The target is the phage head-tail adaptor from Desulfitobacterium: MNAGDLRKRITLQVLSDKTTNENGFPLPEDERYQDHVTIWAAVYPLKGSEFWTAKTTYNKNVVKFICRYIPGVNADMQIKYNNRIFDIIGVIDVDERHKWLQIMGEEVV

The starting antibody Fv, numbered sequentially along each chain, is: VH: QVQLVQSGGGVVQPGRSLKLSCLASGYTITYDYMNWVKQRPGRGLEWIGRIYVGNGVTHYNQDFKDRFTISRDKSKNTLYLQMNSLRPEDTAVYYCARLILTGLDDWGQGTLVTVSS VL: DIQMTQSPSTLSASVGDRVTITCKASENIFFNASWYQQKPGKAPKLLIYGAYVLKTGVPSRFSGSGSGTDFTLTISSLQPDDFATYYCGQDRRFTVTFGQGTKVEVK

A model of the two together, with the target as the first chain:
Amino acid sequence: MNAGDLRKRITLQVLSDKTTNENGFPLPEDERYQDHVTIWAAVYPLKGSEFWTAKTTYNKNVVKFICRYIPGVNADMQIKYNNRIFDIIGVIDVDERHKWLQIMGEEVV
Amino acid sequence: QVQLVQSGGGVVQPGRSLKLSCLASGYTITYDYMNWVKQRPGRGLEWIGRIYVGNGVTHYNQDFKDRFTISRDKSKNTLYLQMNSLRPEDTAVYYCARLILTGLDDWGQGTLVTVSS
Amino acid sequence: DIQMTQSPSTLSASVGDRVTITCKASENIFFNASWYQQKPGKAPKLLIYGAYVLKTGVPSRFSGSGSGTDFTLTISSLQPDDFATYYCGQDRRFTVTFGQGTKVEVK
């Protein structure tokens, strides 16, 4: 992986402290995300067979995002990419070197 | 290097309150999910809840939600656990622990709370 | 809440043995399983996160595997320092849950 591969913009989102909409009604937890930071990433859609068993029909897209290591990324955030929302289903510090971050996202439909 | 230093434990009577502290050093707690974990003597780990330090959003184990409150003070780099209406079964070691990516990767040394008459 | 069911509860082993501990999640947690080691009087220590990623400083005899609901911690050749209690855990959906623990003790 090198810096030239980071050609897409993704936005990390964090759960906000807002609990109600503009009319005072409760917001569902999944509607309370706010933009946190927008960064450069490489984006690799994963084929279903790489991630699923033969008995499972997975009807959600899984995408691997690679970016520079930054503090404050965790599995409770979401990723917004091209107006699509992904739940983070895995985050690793590649080789524990604080250089590259690998984030696995599952699209919310 | 990250260190979590805990304080505030002790012996208290049932029905009383206690506030535990967890001071972070080696970095400023800004983007952390900070957690509290209970361990009764000779028993396993039980998650109490956590707080996102950035905006104060909390999540709790339902068993603790009505008596325990997690808060933080960003200016003091400190996490708190307010424990109310203490019972003998709350006698335990209480840990604070940091979640950055996944998994609780840094833990405090633990604080003993003893609830007895 | 996502439950983590860990087995066995106790495991007797000798130095040099291959040790395997399993953990089952009540729903799909993908790769969001972690393994912890705890010795008496000490805080737990994170060994593995992301089902298989070793933390810096953890000996290579430790390994993790699995995805979805079924996860395994393996110690390839047990050492004297490895007699301890091990916990699996998960941290999806804004909550953290632990398995009940596995005590690995001298045979």

All structures and binding effects here are inferred by computation, not observed in experiments.

What does Y49F in the light-chain framework do?

The modelled interface deteriorates sharply, so the starting antibody remains the working design. Tyr49 lies against target Glu96 and hydrogen-bonds to it and to the Asp93 backbone. The mutant cannot be placed reliably, and since phenylalanine lacks only the hydroxyl, those bonds probably matter.

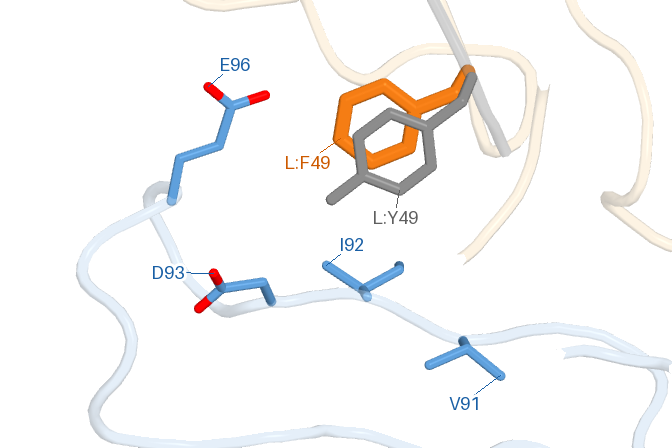
Light-chain Y49F near target Asp93 and Glu96, with the old side chain gray, the new one orange and target residues blue. Dashes in these pictures mark polar contacts in a single prediction; only those that persist from model to model count as bonds in the text.

How does light-chain F94N fare in CDR-L3?

It makes the modelled interface deteriorate and is dropped. Phe94 rests against target Leu15, Glu29 and Asp76. Asparagine keeps the backbone hydrogen bond to Asp76 but loses the ring's packing, and new contacts elsewhere apparently do not compensate.

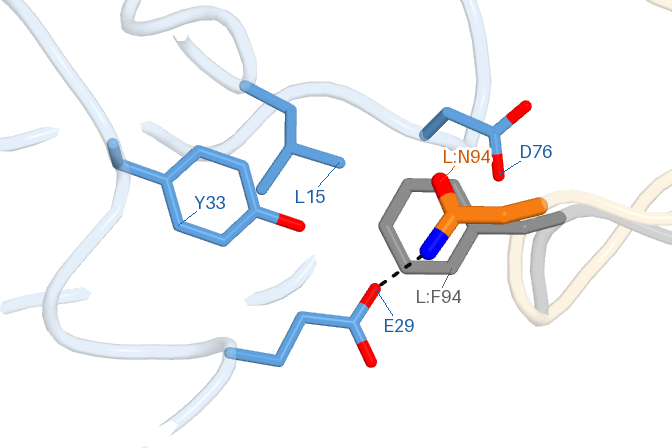
Light-chain F94N beside target Leu15, Glu29 and Asp76.

What if that loop takes light-chain R92K and F94P together?

The modelled interface deteriorates greatly, and neither mutation is kept. Arg92 only grazes target Asp87, Ile88 and Ile89, while proline removes the Phe94 aromatic ring and constrains a backbone that bonds to target Asp76. Proline is the likelier cause, but the pair yields no dependable complex to confirm it.

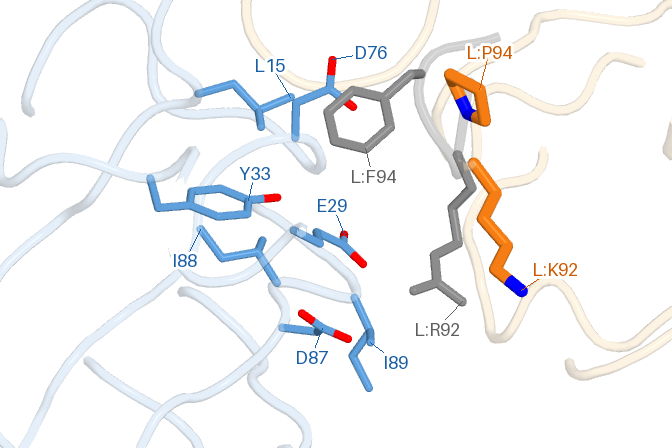
Light-chain R92K and F94P with target Leu15, Asp76 and Asp87.

What follows from light-chain Y49I?

The modelled interface deteriorates, and Tyr49 stays. Isoleucine cannot reproduce the side-chain hydrogen bonds to target Asp93 and Glu96, and finds no lasting contact. Light-chain Thr56 now bonds to Glu96, seemingly an incomplete substitute.

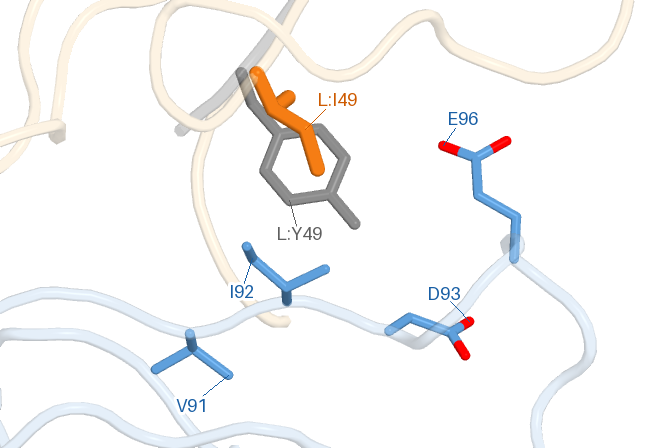
Light-chain Y49I near target Ile92, Asp93 and Glu96.

How do light-chain N32Y and Y49W work as a pair?

A large deterioration of the modelled interface rules them out. Asn32 in CDR-L1 hydrogen-bonds to the backbone of target Ile89, and Tyr49 to target Asp93 and Glu96. Larger rings may crowd these sites, and tryptophan lacks the hydroxyl, but the mutant's placement is too uncertain to tell.

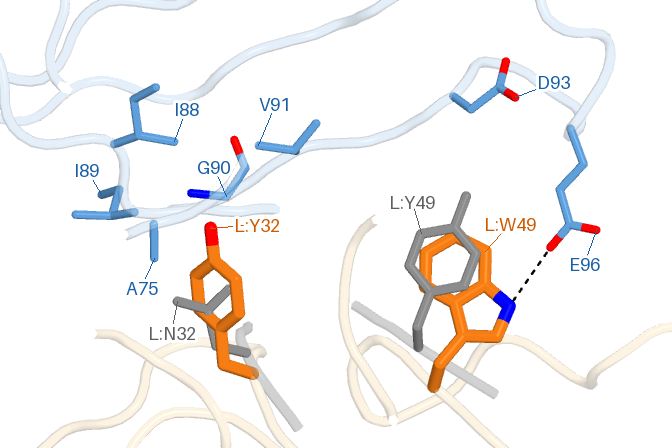
Light-chain N32Y and Y49W with target Ile89, Asp93 and Glu96.

What about light-chain F30N in CDR-L1?

The modelled interface deteriorates, so Phe30 is retained. Its ring spans target Tyr58, Ile89 and Glu106, whereas asparagine reaches only Ile89. Light-chain Asn32 also loses its hydrogen bond, suggesting that the ring helps seat the loop.

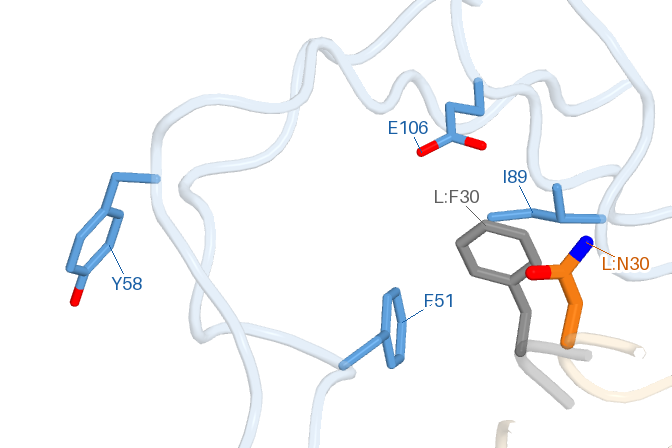
Light-chain F30N among target Tyr58, Ile89 and Glu106.

What is the effect of light-chain L54V in CDR-L2?

The modelled interface is essentially unchanged, and the working design keeps leucine. Either side chain merely brushes target Glu96, consistent with a peripheral position. Light-chain Phe94 loses contact with target Glu29 at no evident cost.

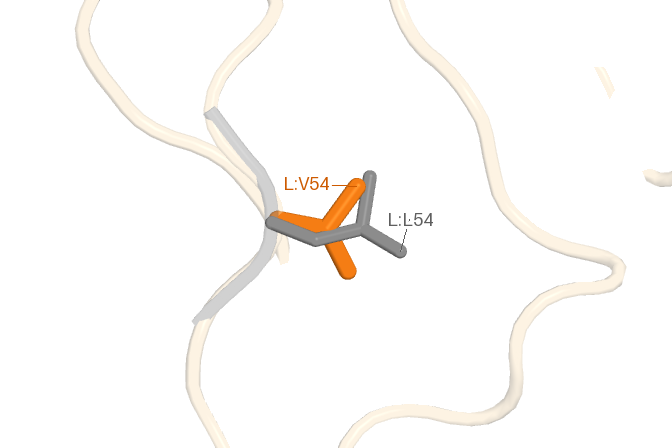
Light-chain L54V, with no target residue close enough to draw.

What happens with heavy-chain H59Y and L99F?

The modelled interface deteriorates severely, and both are discarded. His59 in CDR-H2 skims target Leu15 and Glu29, while Leu99 in CDR-H3 sits against target Asn74. No credible arrangement emerges for the mutant; added bulk at either position could be responsible.

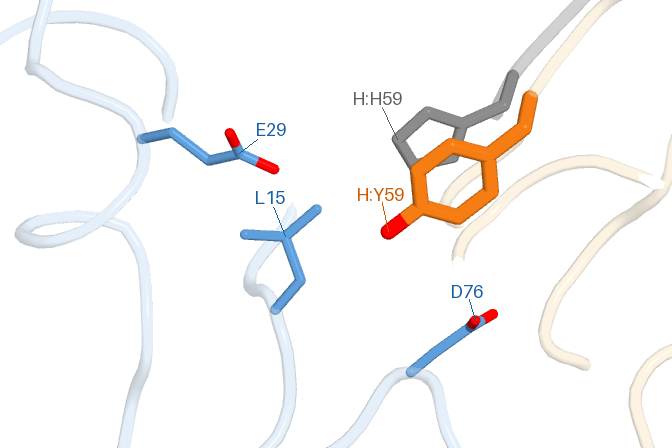
Heavy-chain H59Y near target Leu15, Glu29 and Asp76.

Where do light-chain R92V and R93Y lead?

They lead to a marked deterioration of the modelled interface and are set aside. These CDR-L3 arginines touch the target only lightly, Arg92 around Asp87 and Arg93 at Asp76, so their contacts do not explain why the mutant has no reliable fit. Losing positive charge near acidic residues is one possibility.

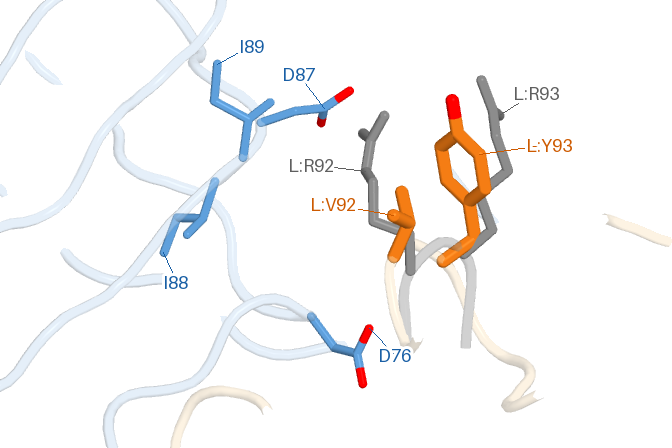
Light-chain R92V and R93Y, laid onto the working design's pose, near target Asp76 and Asp87.

How does heavy-chain Y31L combine with light-chain R92S?

The modelled interface deteriorates, leaving the working design as it was. In CDR-H1, leucine keeps the tyrosine's contact with target His36 but trades Gly72 for Pro71. Light-chain Ser92 grazes target Asp76 instead of the Asp87 strand. Heavy-chain Ile100 gains contacts while light-chain Phe30 loses target Glu106, and neither mutation can be singled out.

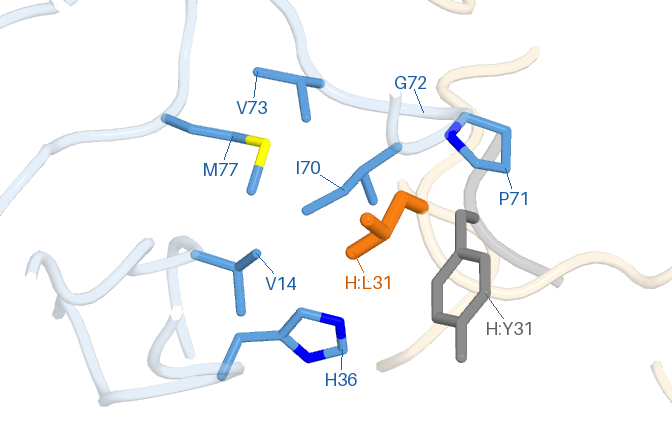
Heavy-chain Y31L beside target His36, Pro71 and Gly72.

What do heavy-chain Y33N and L101D bring?

The modelled interface deteriorates steeply, and neither is adopted. Tyr33 in CDR-H1 leans on target Asn74, and Leu101 in CDR-H3 nestles against the target's Val91, Asp93 and Leu101. The mutant's position is unresolved. Aspartate plausibly suits neither the hydrophobic neighbours nor the acidic one, though losing the tyrosine may also contribute.

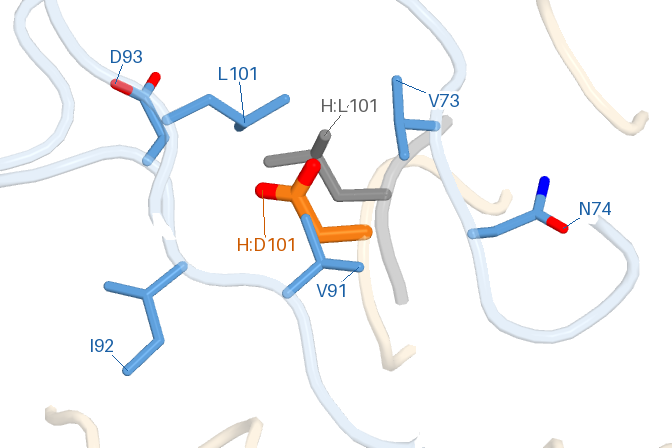
Heavy-chain L101D among target Val91, Asp93 and Leu101.

What about light-chain N32L?

The modelled interface improves, and this mutant becomes the working design. Leucine gives up the hydrogen bond to the target's Ile89 backbone and instead packs against Ala75 and Ile89. Heavy-chain Leu101 and Thr102 gain contacts with target Ile92 and Val91, respectively, and light-chain Phe31 with target Trp52. Nonpolar packing appears to outweigh the lost bond.

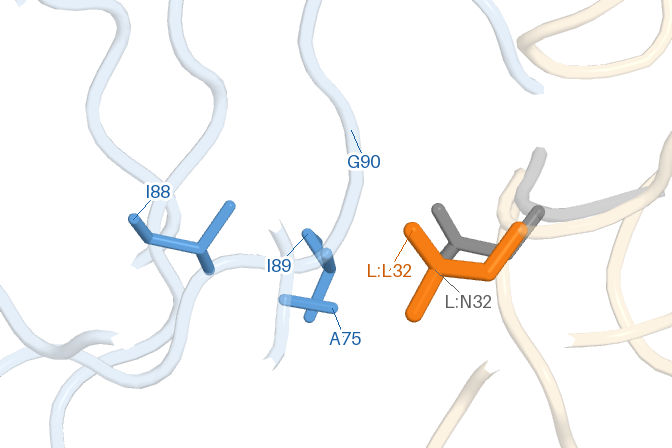
Light-chain N32L beside target Ala75 and Ile89.

How do heavy-chain T102A and light-chain T95S fare together?

With this pair the modelled interface improves, and both join the working design. Alanine in CDR-H3 loses the threonine's contact with target Val91, and light-chain position 95 has no stable contact before or after. Heavy-chain Ile100 gains a backbone hydrogen bond with target Gly72, heavy-chain Leu101 trades target Ile92 for Val73, and light-chain Phe31 loses a backbone bond to target Ile89. CDR-H3 may settle more favorably, but the credit cannot be divided.

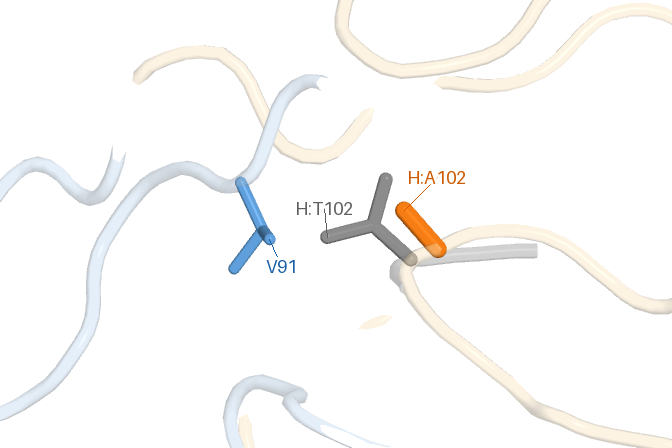
Heavy-chain T102A next to target Val91.

What does light-chain K55A do in CDR-L2?

The modelled interface deteriorates, so lysine stays. Lys55 forms a salt bridge with target Glu96, which short, uncharged alanine cannot make. Light-chain Phe31 regains its backbone bond to target Ile89, apparently too little to offset the loss.

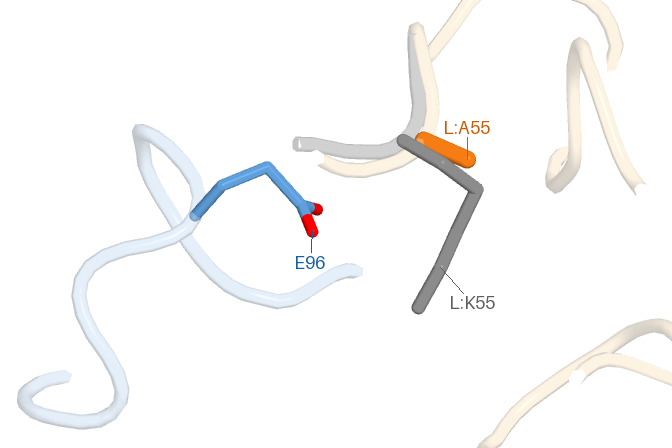
Light-chain K55A near target Glu96.

And heavy-chain Y52H in CDR-H2?

This mutation makes the modelled interface deteriorate and is not carried forward. Tyr52 presses against target Val14, which the smaller, more polar histidine hardly reaches. That loss probably outweighs a new contact between heavy-chain Val57 and target Ser16.

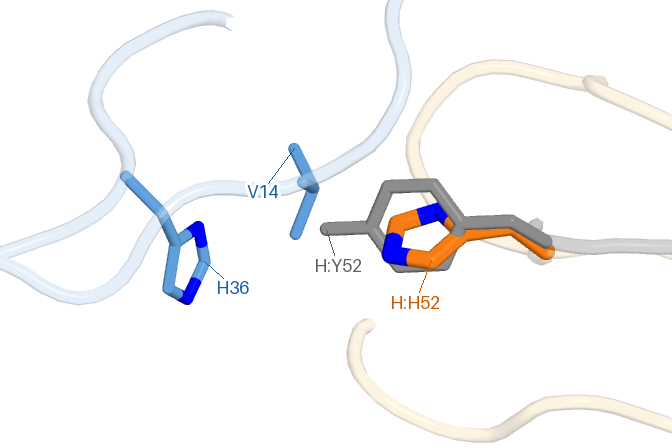
Heavy-chain Y52H beside target Val14 and His36.

What if heavy-chain N55T accompanies the light-chain reversion L32N?

The modelled interface deteriorates substantially, and both are rejected. In CDR-H2, threonine loses the Asn55 hydrogen bond to the backbone of target Leu15. Light-chain Asn32 recovers its bond to target Ile89 but forfeits the leucine's packing. Light-chain Arg93 also loses a salt bridge to target Asp87, and light-chain Val53 its contact with target Glu96. The earlier gain from N32L suggests that the reversion accounts for at least part of the decline.

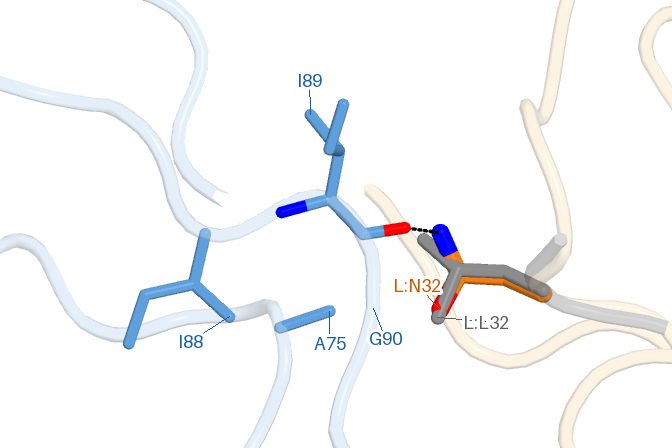
Light-chain L32N beside target Ala75 and Ile89.

The best design overall carries light-chain N32L and T95S with heavy-chain T102A. Its modelled interface improves greatly on the start and is predicted with confidence.

Its sequence is: VH: QVQLVQSGGGVVQPGRSLKLSCLASGYTITYDYMNWVKQRPGRGLEWIGRIYVGNGVTHYNQDFKDRFTISRDKSKNTLYLQMNSLRPEDTAVYYCARLILAGLDDWGQGTLVTVSS VL: DIQMTQSPSTLSASVGDRVTITCKASENIFFLASWYQQKPGKAPKLLIYGAYVLKTGVPSRFSGSGSGTDFTLTISSLQPDDFATYYCGQDRRFSVTFGQGTKVEVK

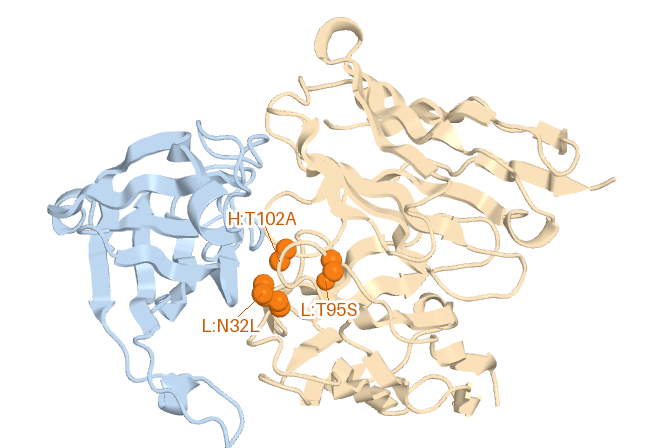
The whole final complex, with the target pale blue, the binder pale orange and side chains that differ from the start as orange spheres.

What does this target want from a binder?

The predictions favor hydrophobic packing along the target's Ile89 to Asp93 strand, from leucines at light-chain 32 and heavy-chain 101 and an aromatic ring at light-chain 30. They also favor rings at heavy-chain 52 and light-chain 94, over target Val14 and Leu15, and small residues at heavy-chain 102 and light-chain 95, tested only together.

The preferred design meets target Glu96 with light-chain Tyr49 and Lys55, Asp87 with light-chain Arg93, and Asp76 with heavy-chain Arg50, which is never varied. Heavy-chain Asn55 bonds to the target's Leu15 backbone.

The predictions discourage shrinking the packing rings or removing the light-chain Tyr49 hydroxyl or Lys55 charge. Paired mutations warn, less certainly, against aspartate at heavy-chain 101, proline at light-chain 94, bulky rings at light-chain 32 or heavy-chain 99, and losing both CDR-L3 arginines.